A tryptophan in a loop marks this site on 4a-hydroxytetrahydrobiopterin dehydratase, an enzyme from a flowering plant. The site also includes several lysines and the target's C-terminal tail, which runs from basic residues into small hydrophobic ones.

Target sequence: MDDLTSKKCVPCNSKDIQPMSEQAANELLQQVQGWNLVNEDGVVRLRRSWKMKSFTKGVEFFQLVADVAEAEGHHPDLHLVGWNNVKIDTWTHSIGGLTENDFILAAKINSLHVEHLLRRKAAV

The starting design is a helical minibinder of 91 residues: GSLSREELEEMRYVARRLIELIKEDPKKNAEEIRKYLLRFKELAEKGFGHDLEEEIGYFIKVAGNISPDVRKAMLEMFSEYLEETEKRLAQ

Predicted complex (target, then binder):
């Protein structure tokens, strides 16, 4: 099975393309640790949350994510709330759901070297 | 790293004291908070192996004027370390 990080996001033309089924999305979900499927108002999104060391480390993280998103031509929703809580959502607006692009993006975000930006839990 | 039982008891006291001082009045208590933050950092690094220089340095800098969000983040950190410290003391 090909590694998602070796793939490239492709333009999603909405003609004849339909969102992934939840079953297909759950199969790809196994390749993107920490991400979950979230249904809000009938639109399924791929979501992950992080606890950052600080607000400014969250902004640094977003710059790294932005570089990936620009290289792929596929852009997530970025949220930094409560000073150090990051939430990233990805979905494909043109079809109102998930495509393989969302999973490619999530996998590439997971490959970023960001341990130094994250707040570590006491038990780790 | 590991802490002796005496150091674990100190960590428990320091974490509890920080929680109390921040809940009471962080502006009034700023110098005492900075003192306990330094000791918290030392014990956490020795016993838990975490480099907290950036986080604790920031908290020391702002202790006299912390926003509600930063206050919440500080309390979350101290509570996590307190909980883990209590688990280790119970072993």
């Amino acid at each position: 099975m090909d590694d998602l990080t070796s793939k490239k996001c492709v333009p999603c033309n909405s003609k004849d393309i339909q969102p992934m089924s939840e079953q297909a999305a759950n199969e790809l979900l196994q390749q993107v640790q920490g991400w979950n499927l979230v249904n809000e108002d009938g639109v399924v999104r791929l979501r992950r949350s992080w606890k950052m060391k600080s607000f400014t480390k969250g902004v640094e993280f977003f710059q790294l994510v932005a570089d990936v998103a620009e290289a792929e031509g596929h852009h997530p929703d970025l949220h930094l709330v409560g000073w150090n809580n990051v939430k990233i959502d990805t979905w494909t607006h043109s079809i109102g759901g998930l495509t393989e692009n969302d999973f490619i993006l999530a996998a590439k975000i997971n490959s970023l070297h960001v341990e130094h930006l994250l707040r570590r839990k006491a038990a780790v | 790293g590991s802490l002796s039982r005496e150091e674990l008891e100190e960590m428990r006291y320091v974490a509890r004291r920080l929680i109390e001082l921040i809940k009471e009045d962080p502006k009034k208590n700023a110098e005492e908070i900075r003192k306990y933050l330094l000791r918290f950092k030392e014990l956490a690094e020795k016993g838990f192996g975490h480099d907290l220089e950036e986080e604790i340095g920031y908290f020391i800098k702002v202790a006299g004027n912390i926003s509600p969000d930063v206050r919440k983040a500080m309390l979350e950190m101290f509570s996590e370390y307190l909980e883990e410290t209590e688990k280790r003391l119970a072993q």

All structures and outcomes here are computed predictions about the interface, not measurements. Each variant is built on, and compared with, the best design so far, called the baseline.

## Variant 1

Binder His50 touches target Arg120, Ala122 and Val124, while Met77 rests against target Arg119 and Tyr81 against Ala122. Is binding preserved in H50W/M77E/Y81F?

No, it is predicted to be reduced. No reliable binding geometry emerges, so contacts cannot show which mutation is responsible.

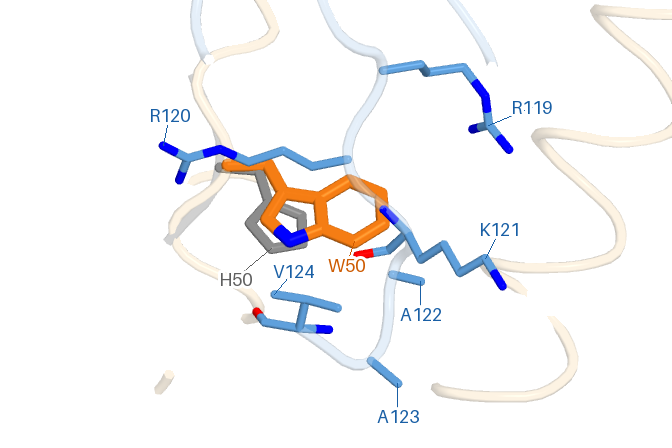
H50W is overlaid on the baseline pose near target Arg119 to Val124, with the old side chain gray, the new one orange and the target blue. These views use one predicted model apiece and draw its polar contacts as dashes; only those that persist from model to model count as bonds in the text.

## Variant 2

Binder Phe48 grazes the target's tail, Glu54 pairs with target Lys53 and Lys57, Ala73 meets target Trp83, and Glu84 lies against the tail's alanines. Would F48L/E54R/A73I/E84Q bind more weakly or more strongly than the baseline?

Much more weakly, by prediction, and the binder cannot be placed with confidence. An arginine facing lysines may be repelled, though that effect is not isolated.

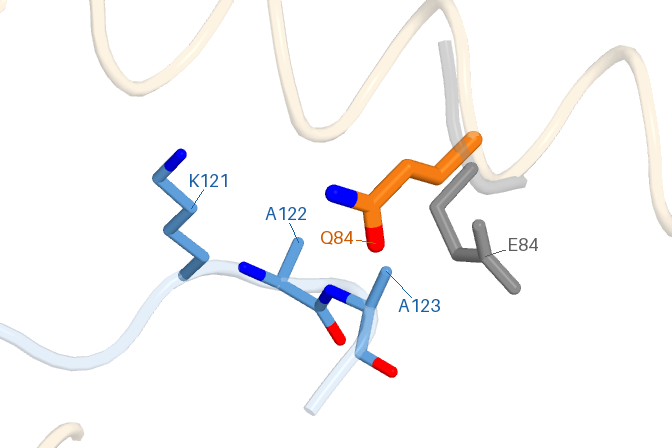
E84Q is overlaid on the baseline pose beside target Lys121, Ala122 and Ala123.

## Variant 3

F59M/D69N/E76L/Y81H replaces binder residues touching target Trp83, Gly82, Lys51 and Ala122, respectively. What is the consequence for binding?

Greatly reduced predicted binding, with no dependable pose. Giving up a salt bridge while changing aromatic packing may be too costly.

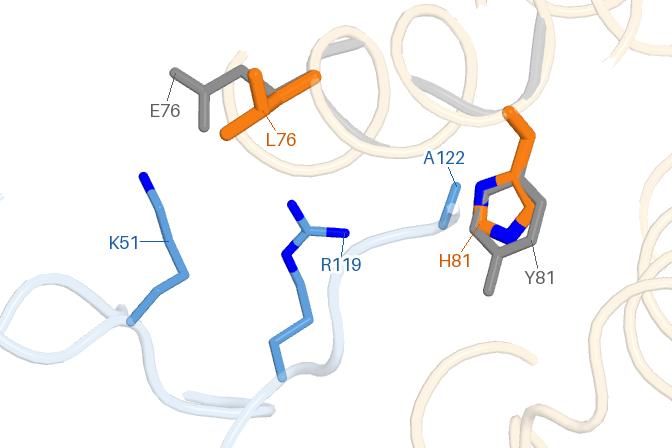
E76L and Y81H are overlaid on the baseline pose near target Lys51, Arg119 and Ala122.

## Variant 4

Binder Tyr58 leans on target Trp83, Glu76 pairs with target Lys51, and Tyr81 meets target Ala122. If the binder carried Y58V/E76W/Y81M, would binding get stronger?

No, it is expected to weaken sharply. The geometry is uncertain, but valine and methionine may be poor substitutes for the tyrosines' flat surfaces.

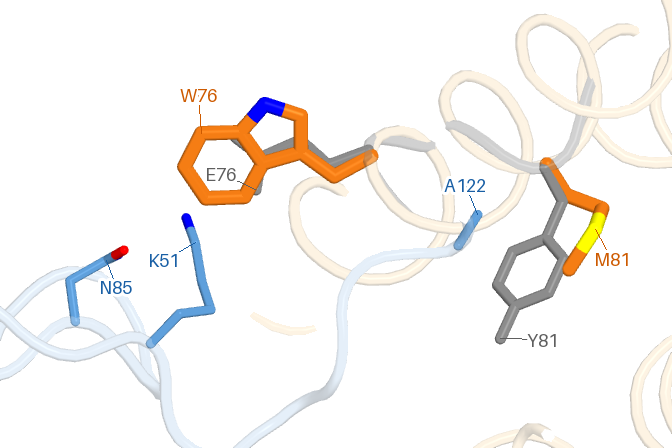
E76W and Y81M are overlaid on the baseline pose near target Lys51, Asn85 and Ala122.

## Variant 5

Binder Phe48 skims the target's tail, while Glu76 and Met77 engage target Lys51 and Arg119. Is F48Y/E76R/M77Y positive, negative or null for affinity?

Strongly negative, in the prediction. No convincing complex forms, perhaps partly because Arg76 turns an attractive charge pair into a repulsive one.

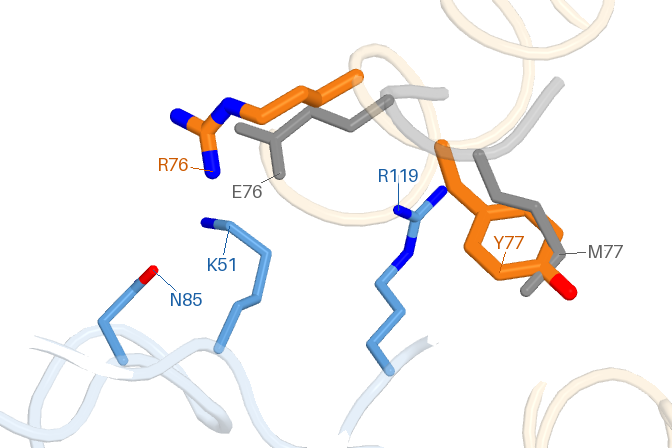
E76R and M77Y are shown with target Lys51, Asn85 and Arg119.

## Variant 6

Binder Phe59, on the third helix, sits against target Trp83. Is binding preserved in F59W?

Preserved and improved, the prediction says, so this becomes the baseline. Trp59 keeps the contact, and its larger ring plausibly offers more packing surface. Elsewhere, binder Phe48 settles onto target Ala122, and the Asp51 backbone hydrogen-bonds to target Lys53. Binder Glu54 trades its lysine salt bridges for a hydrogen bond to target Ser54.

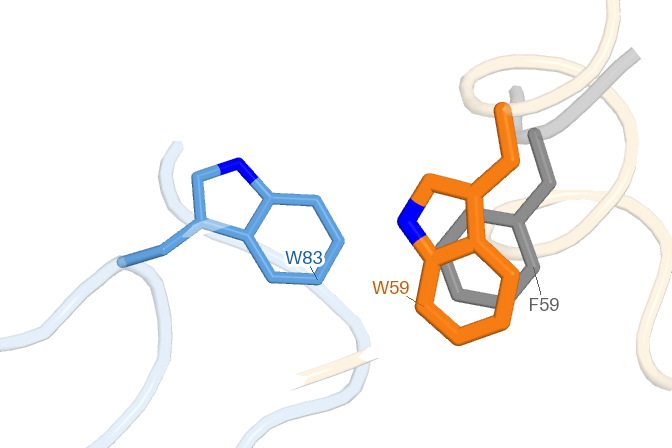
F59W is shown with target Trp83.

## Variant 7

Binder Tyr81, on the fourth helix, covers target Ala122. Would Y81I bind more weakly or more strongly?

Far more weakly, as modelled. Ile81 hardly reaches Ala122. Binder Phe48 loses its packing there, and His50 its contacts with target Arg120 and Val124, although the Gly49 backbone gains a hydrogen bond to Arg120. The shorter, branched side chain probably supports the tail poorly.

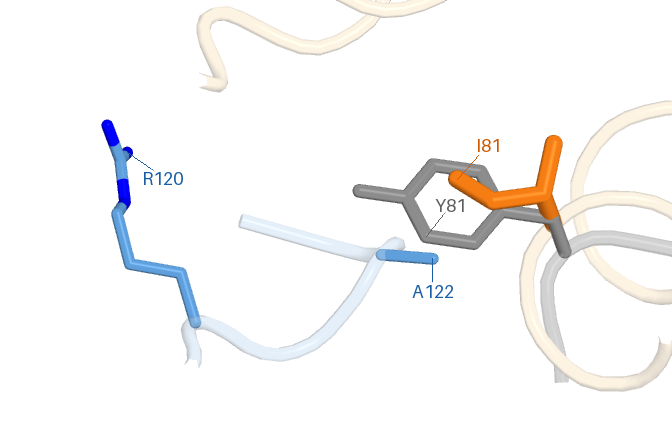
Y81I is shown with target Arg120 and Ala122.

## Variant 8

Binder Tyr58 and Trp59 both contact target Trp83, and Tyr81 contacts target Ala122. What does Y58W/W59K/Y81F do to binding?

It greatly reduces predicted binding and leaves the pose unresolved. Replacing a ring with a charged lysine beside Trp83 is one plausible cause.

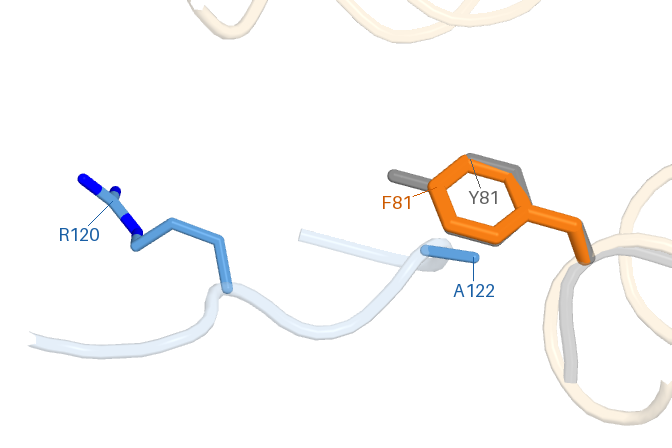
Y81F is overlaid on the baseline pose near target Arg120 and Ala122.

## Variant 9

Binder Tyr81 presents a single ring to target Ala122. If the binder carried Y81W, would binding get stronger?

No, it is predicted to weaken greatly. Trp81 still meets Ala122, but binder Phe48 no longer packs there. The hydrogen bonds to target Lys53 and Ser54 disappear, while binder Glu54 regains target Lys57. The larger ring may fit poorly among its present neighbours.

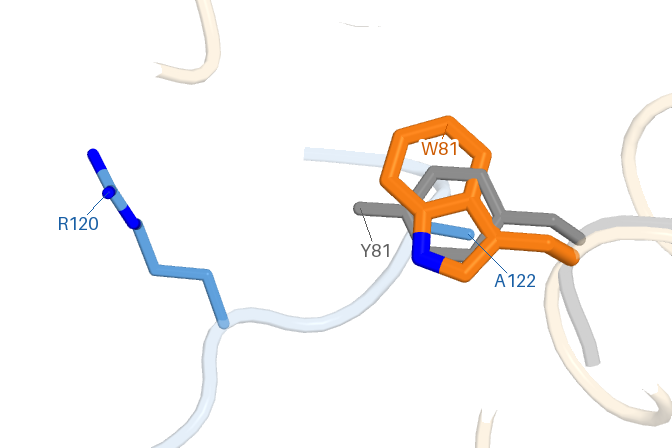
Y81W is shown with target Arg120 and Ala122.

## Variant 10

Binder Ala73 touches target Trp83 and Tyr81 touches target Ala122. Binder Glu80 pairs with target Arg119 and Lys121 and hydrogen-bonds to the Ala122 backbone. Is A73F/E80M/Y81W positive, negative or null for affinity?

Strongly negative, as computed, with no trustworthy pose. Methionine cannot reproduce glutamate's polar bonds, which may contribute.

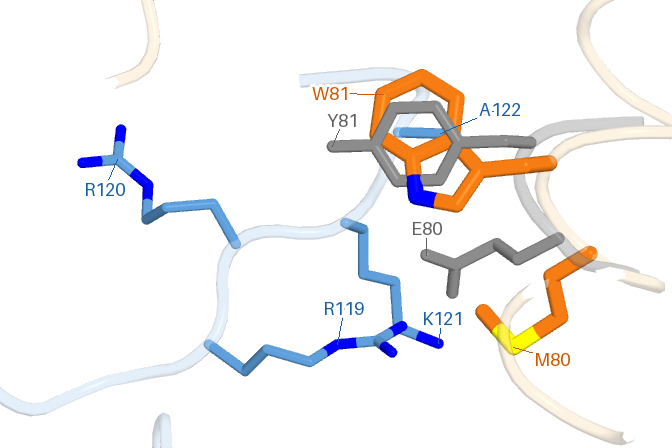
E80M and Y81W are overlaid on the baseline pose near target Arg119 to Ala122.

## Variant 11

Binder Phe48 and Tyr81 share target Ala122, and Glu76 pairs with target Lys51. Is binding preserved in F48L/E76D/Y81W?

Preserved and improved, by prediction, and all three mutations join the baseline. The binder shifts: Leu48 meets target Arg120 and Ala123, Asp76 pairs with target Lys51 and Arg119, and Trp81 spans target Ala122 to Val124. Binder Leu3 and Leu8 also reach Val124, while His50 releases the tail's end and Asp51 loses its bond to target Lys53.

Y81W alone is harmful, so context matters. The smaller Leu48 may make room for the larger ring, though E76D could also contribute.

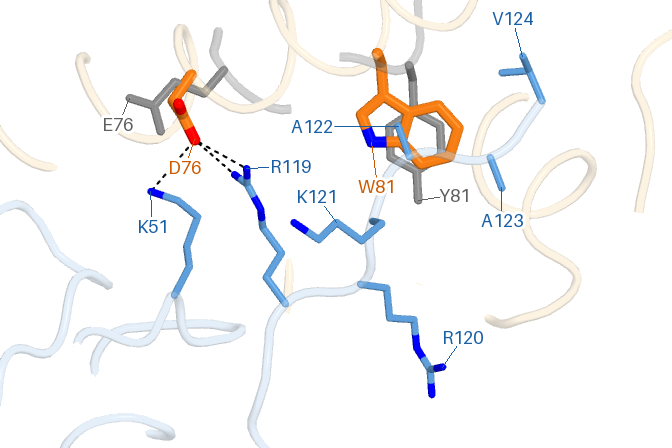
Y81W and E76D are shown with target Lys51 and Arg119 to Val124.

## Variant 12

Binder Leu48 touches target Arg120 and Ala123, Glu84 touches target Ala122, and Arg88 hydrogen-bonds to the target's Val124 backbone. Would L48V/E84R/R88M bind more weakly or more strongly?

Much more weakly, in the prediction, and without a settled pose. Shorter reach, added positive charge near a basic tail and a lost hydrogen-bond donor could each matter.

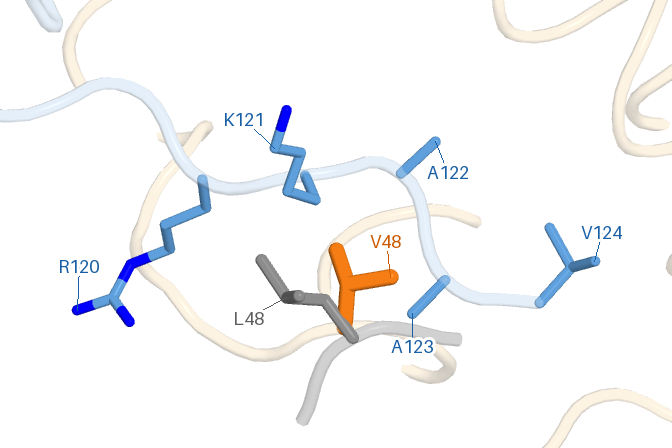
L48V is overlaid on the baseline pose near target Arg120 to Val124.

## Variant 13

Binder Asp69 lies against target Gly82. What is the binding consequence of D69N?

Predicted binding is essentially unaltered, and the baseline stays. Asn69 touches both Gly82 and target Trp83, while binder Tyr58 loses its Trp83 contact. The charge at position 69 appears dispensable.

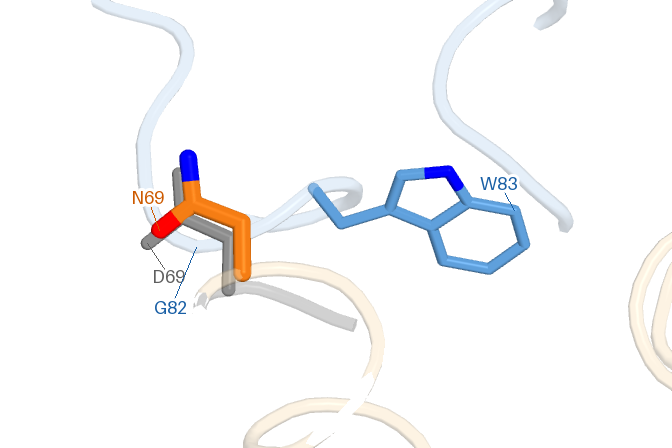
D69N is shown with target Gly82 and Trp83.

## Variant 14

Binder His50 touches target Arg120, Trp59 meets target Trp83, and Trp81 covers the tail's end. Binder Ile66 has no persistent target contact. With H50E/W59F/I66V/W81Y, would binding get stronger?

Yes, it is predicted to strengthen, and this becomes the baseline. Binder Glu50 and Glu55 form salt bridges with target Arg120, and the Asp51 backbone hydrogen-bonds to it. Phe59 keeps target Trp83, Tyr81 keeps target Ala122 and Val124, and Val66 remains unengaged. Binder Asp76 loses its salt bridges, and Leu3 its backbone bond. The acidic cluster around Arg120 may explain the gain, but no mutation is isolated.

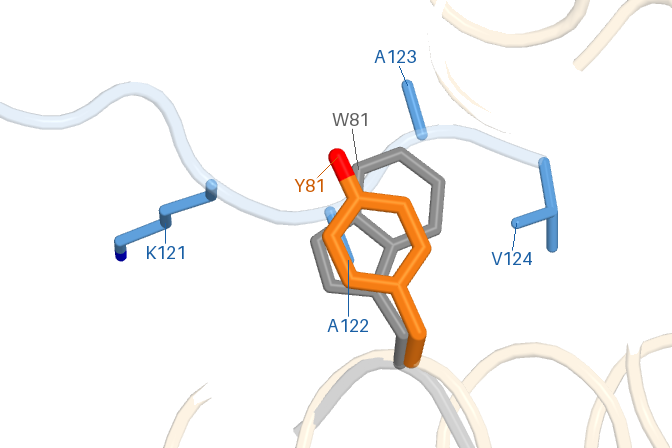
W81Y is shown with target Lys121 to Val124.

## Variant 15

Binder Phe59 again rests on target Trp83. Is F59V positive, negative or null for affinity?

Strongly negative, as modelled. Val59 makes no lasting target contact, and binder Leu48 loses target Ala123. Valine is probably too short to reach the tryptophan.

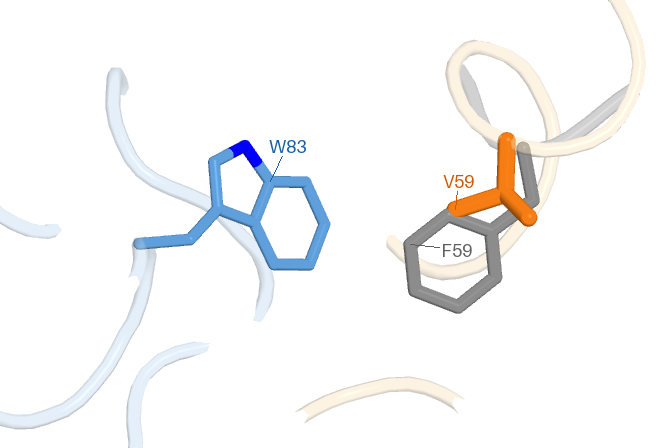
F59V is shown with target Trp83.

## Variant 16

Binder Leu3 touches target Val124, Leu52 brushes target Arg120, and Asp69 meets target Gly82. Is binding preserved in L3I/L52D/D69E?

No, predicted binding falls steeply. The binder shifts, with Asp52 pairing with target Lys53 and Arg119 and Glu69 staying on Gly82. Binder Ile3, Leu8 and Leu48 lose their packing against the tail, and binder Lys72 approaches the like-charged target Lys51. New salt bridges apparently cannot make up for this.

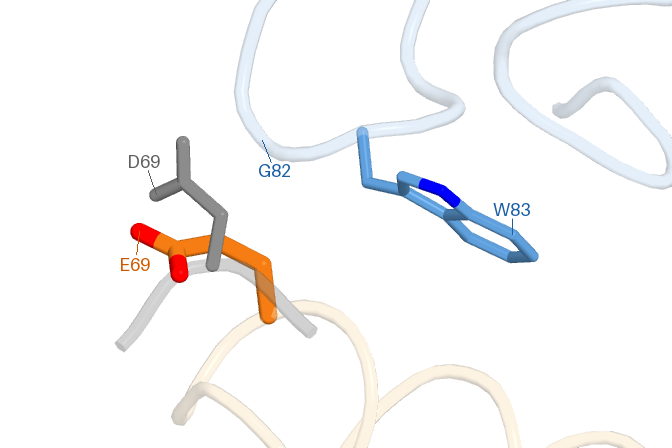
D69E is shown with target Gly82 and Trp83.

## Variant 17

Binder Glu50 and Glu55 pair with target Arg120, Val70 touches target Trp83, and Met77 touches target Arg119. Would E50W/E55Y/V70F/M77N bind more weakly or more strongly?

Far more weakly, by prediction, with no reliable placement. Removing the acids around Arg120 and crowding Trp83 are both possible causes.

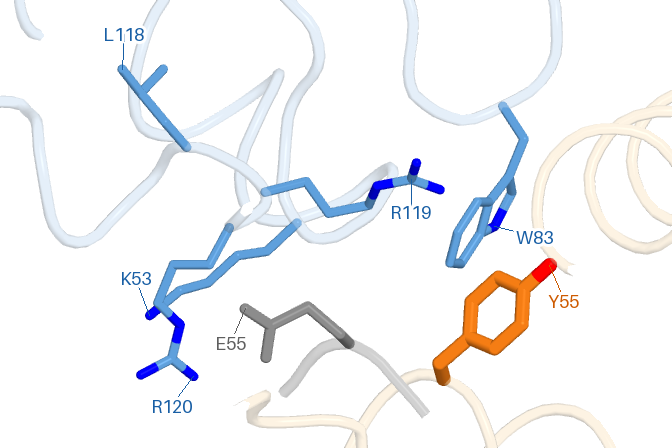
E55Y is overlaid on the baseline pose near target Lys53, Trp83 and Leu118 to Arg120.

## What the target favors

The best design is variant 14, predicted to bind far better than the start. Its net mutations are F48L/H50E/I66V/E76D, since positions 59 and 81 return to their original residues.

Final sequence: GSLSREELEEMRYVARRLIELIKEDPKKNAEEIRKYLLRFKELAEKGLGEDLEEEIGYFIKVAGNVSPDVRKAMLDMFSEYLEETEKRLAQ

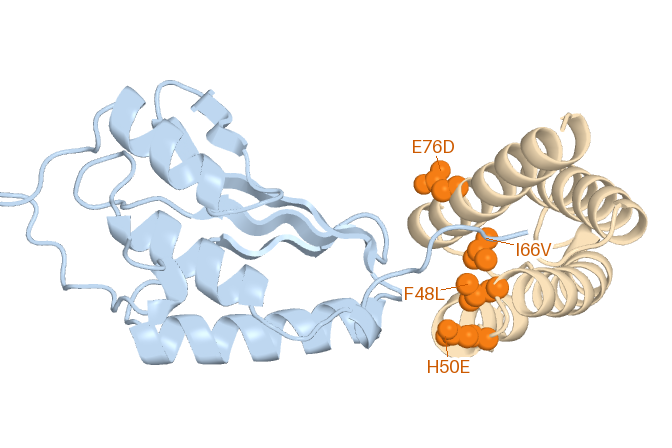
The final complex shows the target in pale blue and the binder in pale orange, with side chains that differ from the start as orange spheres.

The predictions favor a hydrophobic patch for target Trp83, made of binder Tyr58, Val70, Ala73 and either phenylalanine or tryptophan at 59. For the end of the target's tail, they favor binder leucines at 3, 8 and 48, a backbone hydrogen bond from Arg88, and tyrosine at 81. Tryptophan serves there only in the company of F48L/E76D.

The target's basic residues are best met by binder acids: Glu50 and Glu55 for Arg120, Glu54 for Lys53 and Lys57, and Glu80 for Arg119. The predictions disfavor short, branched side chains at binder positions 59 and 81, and salt bridges gained at the expense of tail packing. Less certainly, because those mutations come in groups, they also disfavor replacing the binder's interface acids with basic or bulky hydrophobic residues.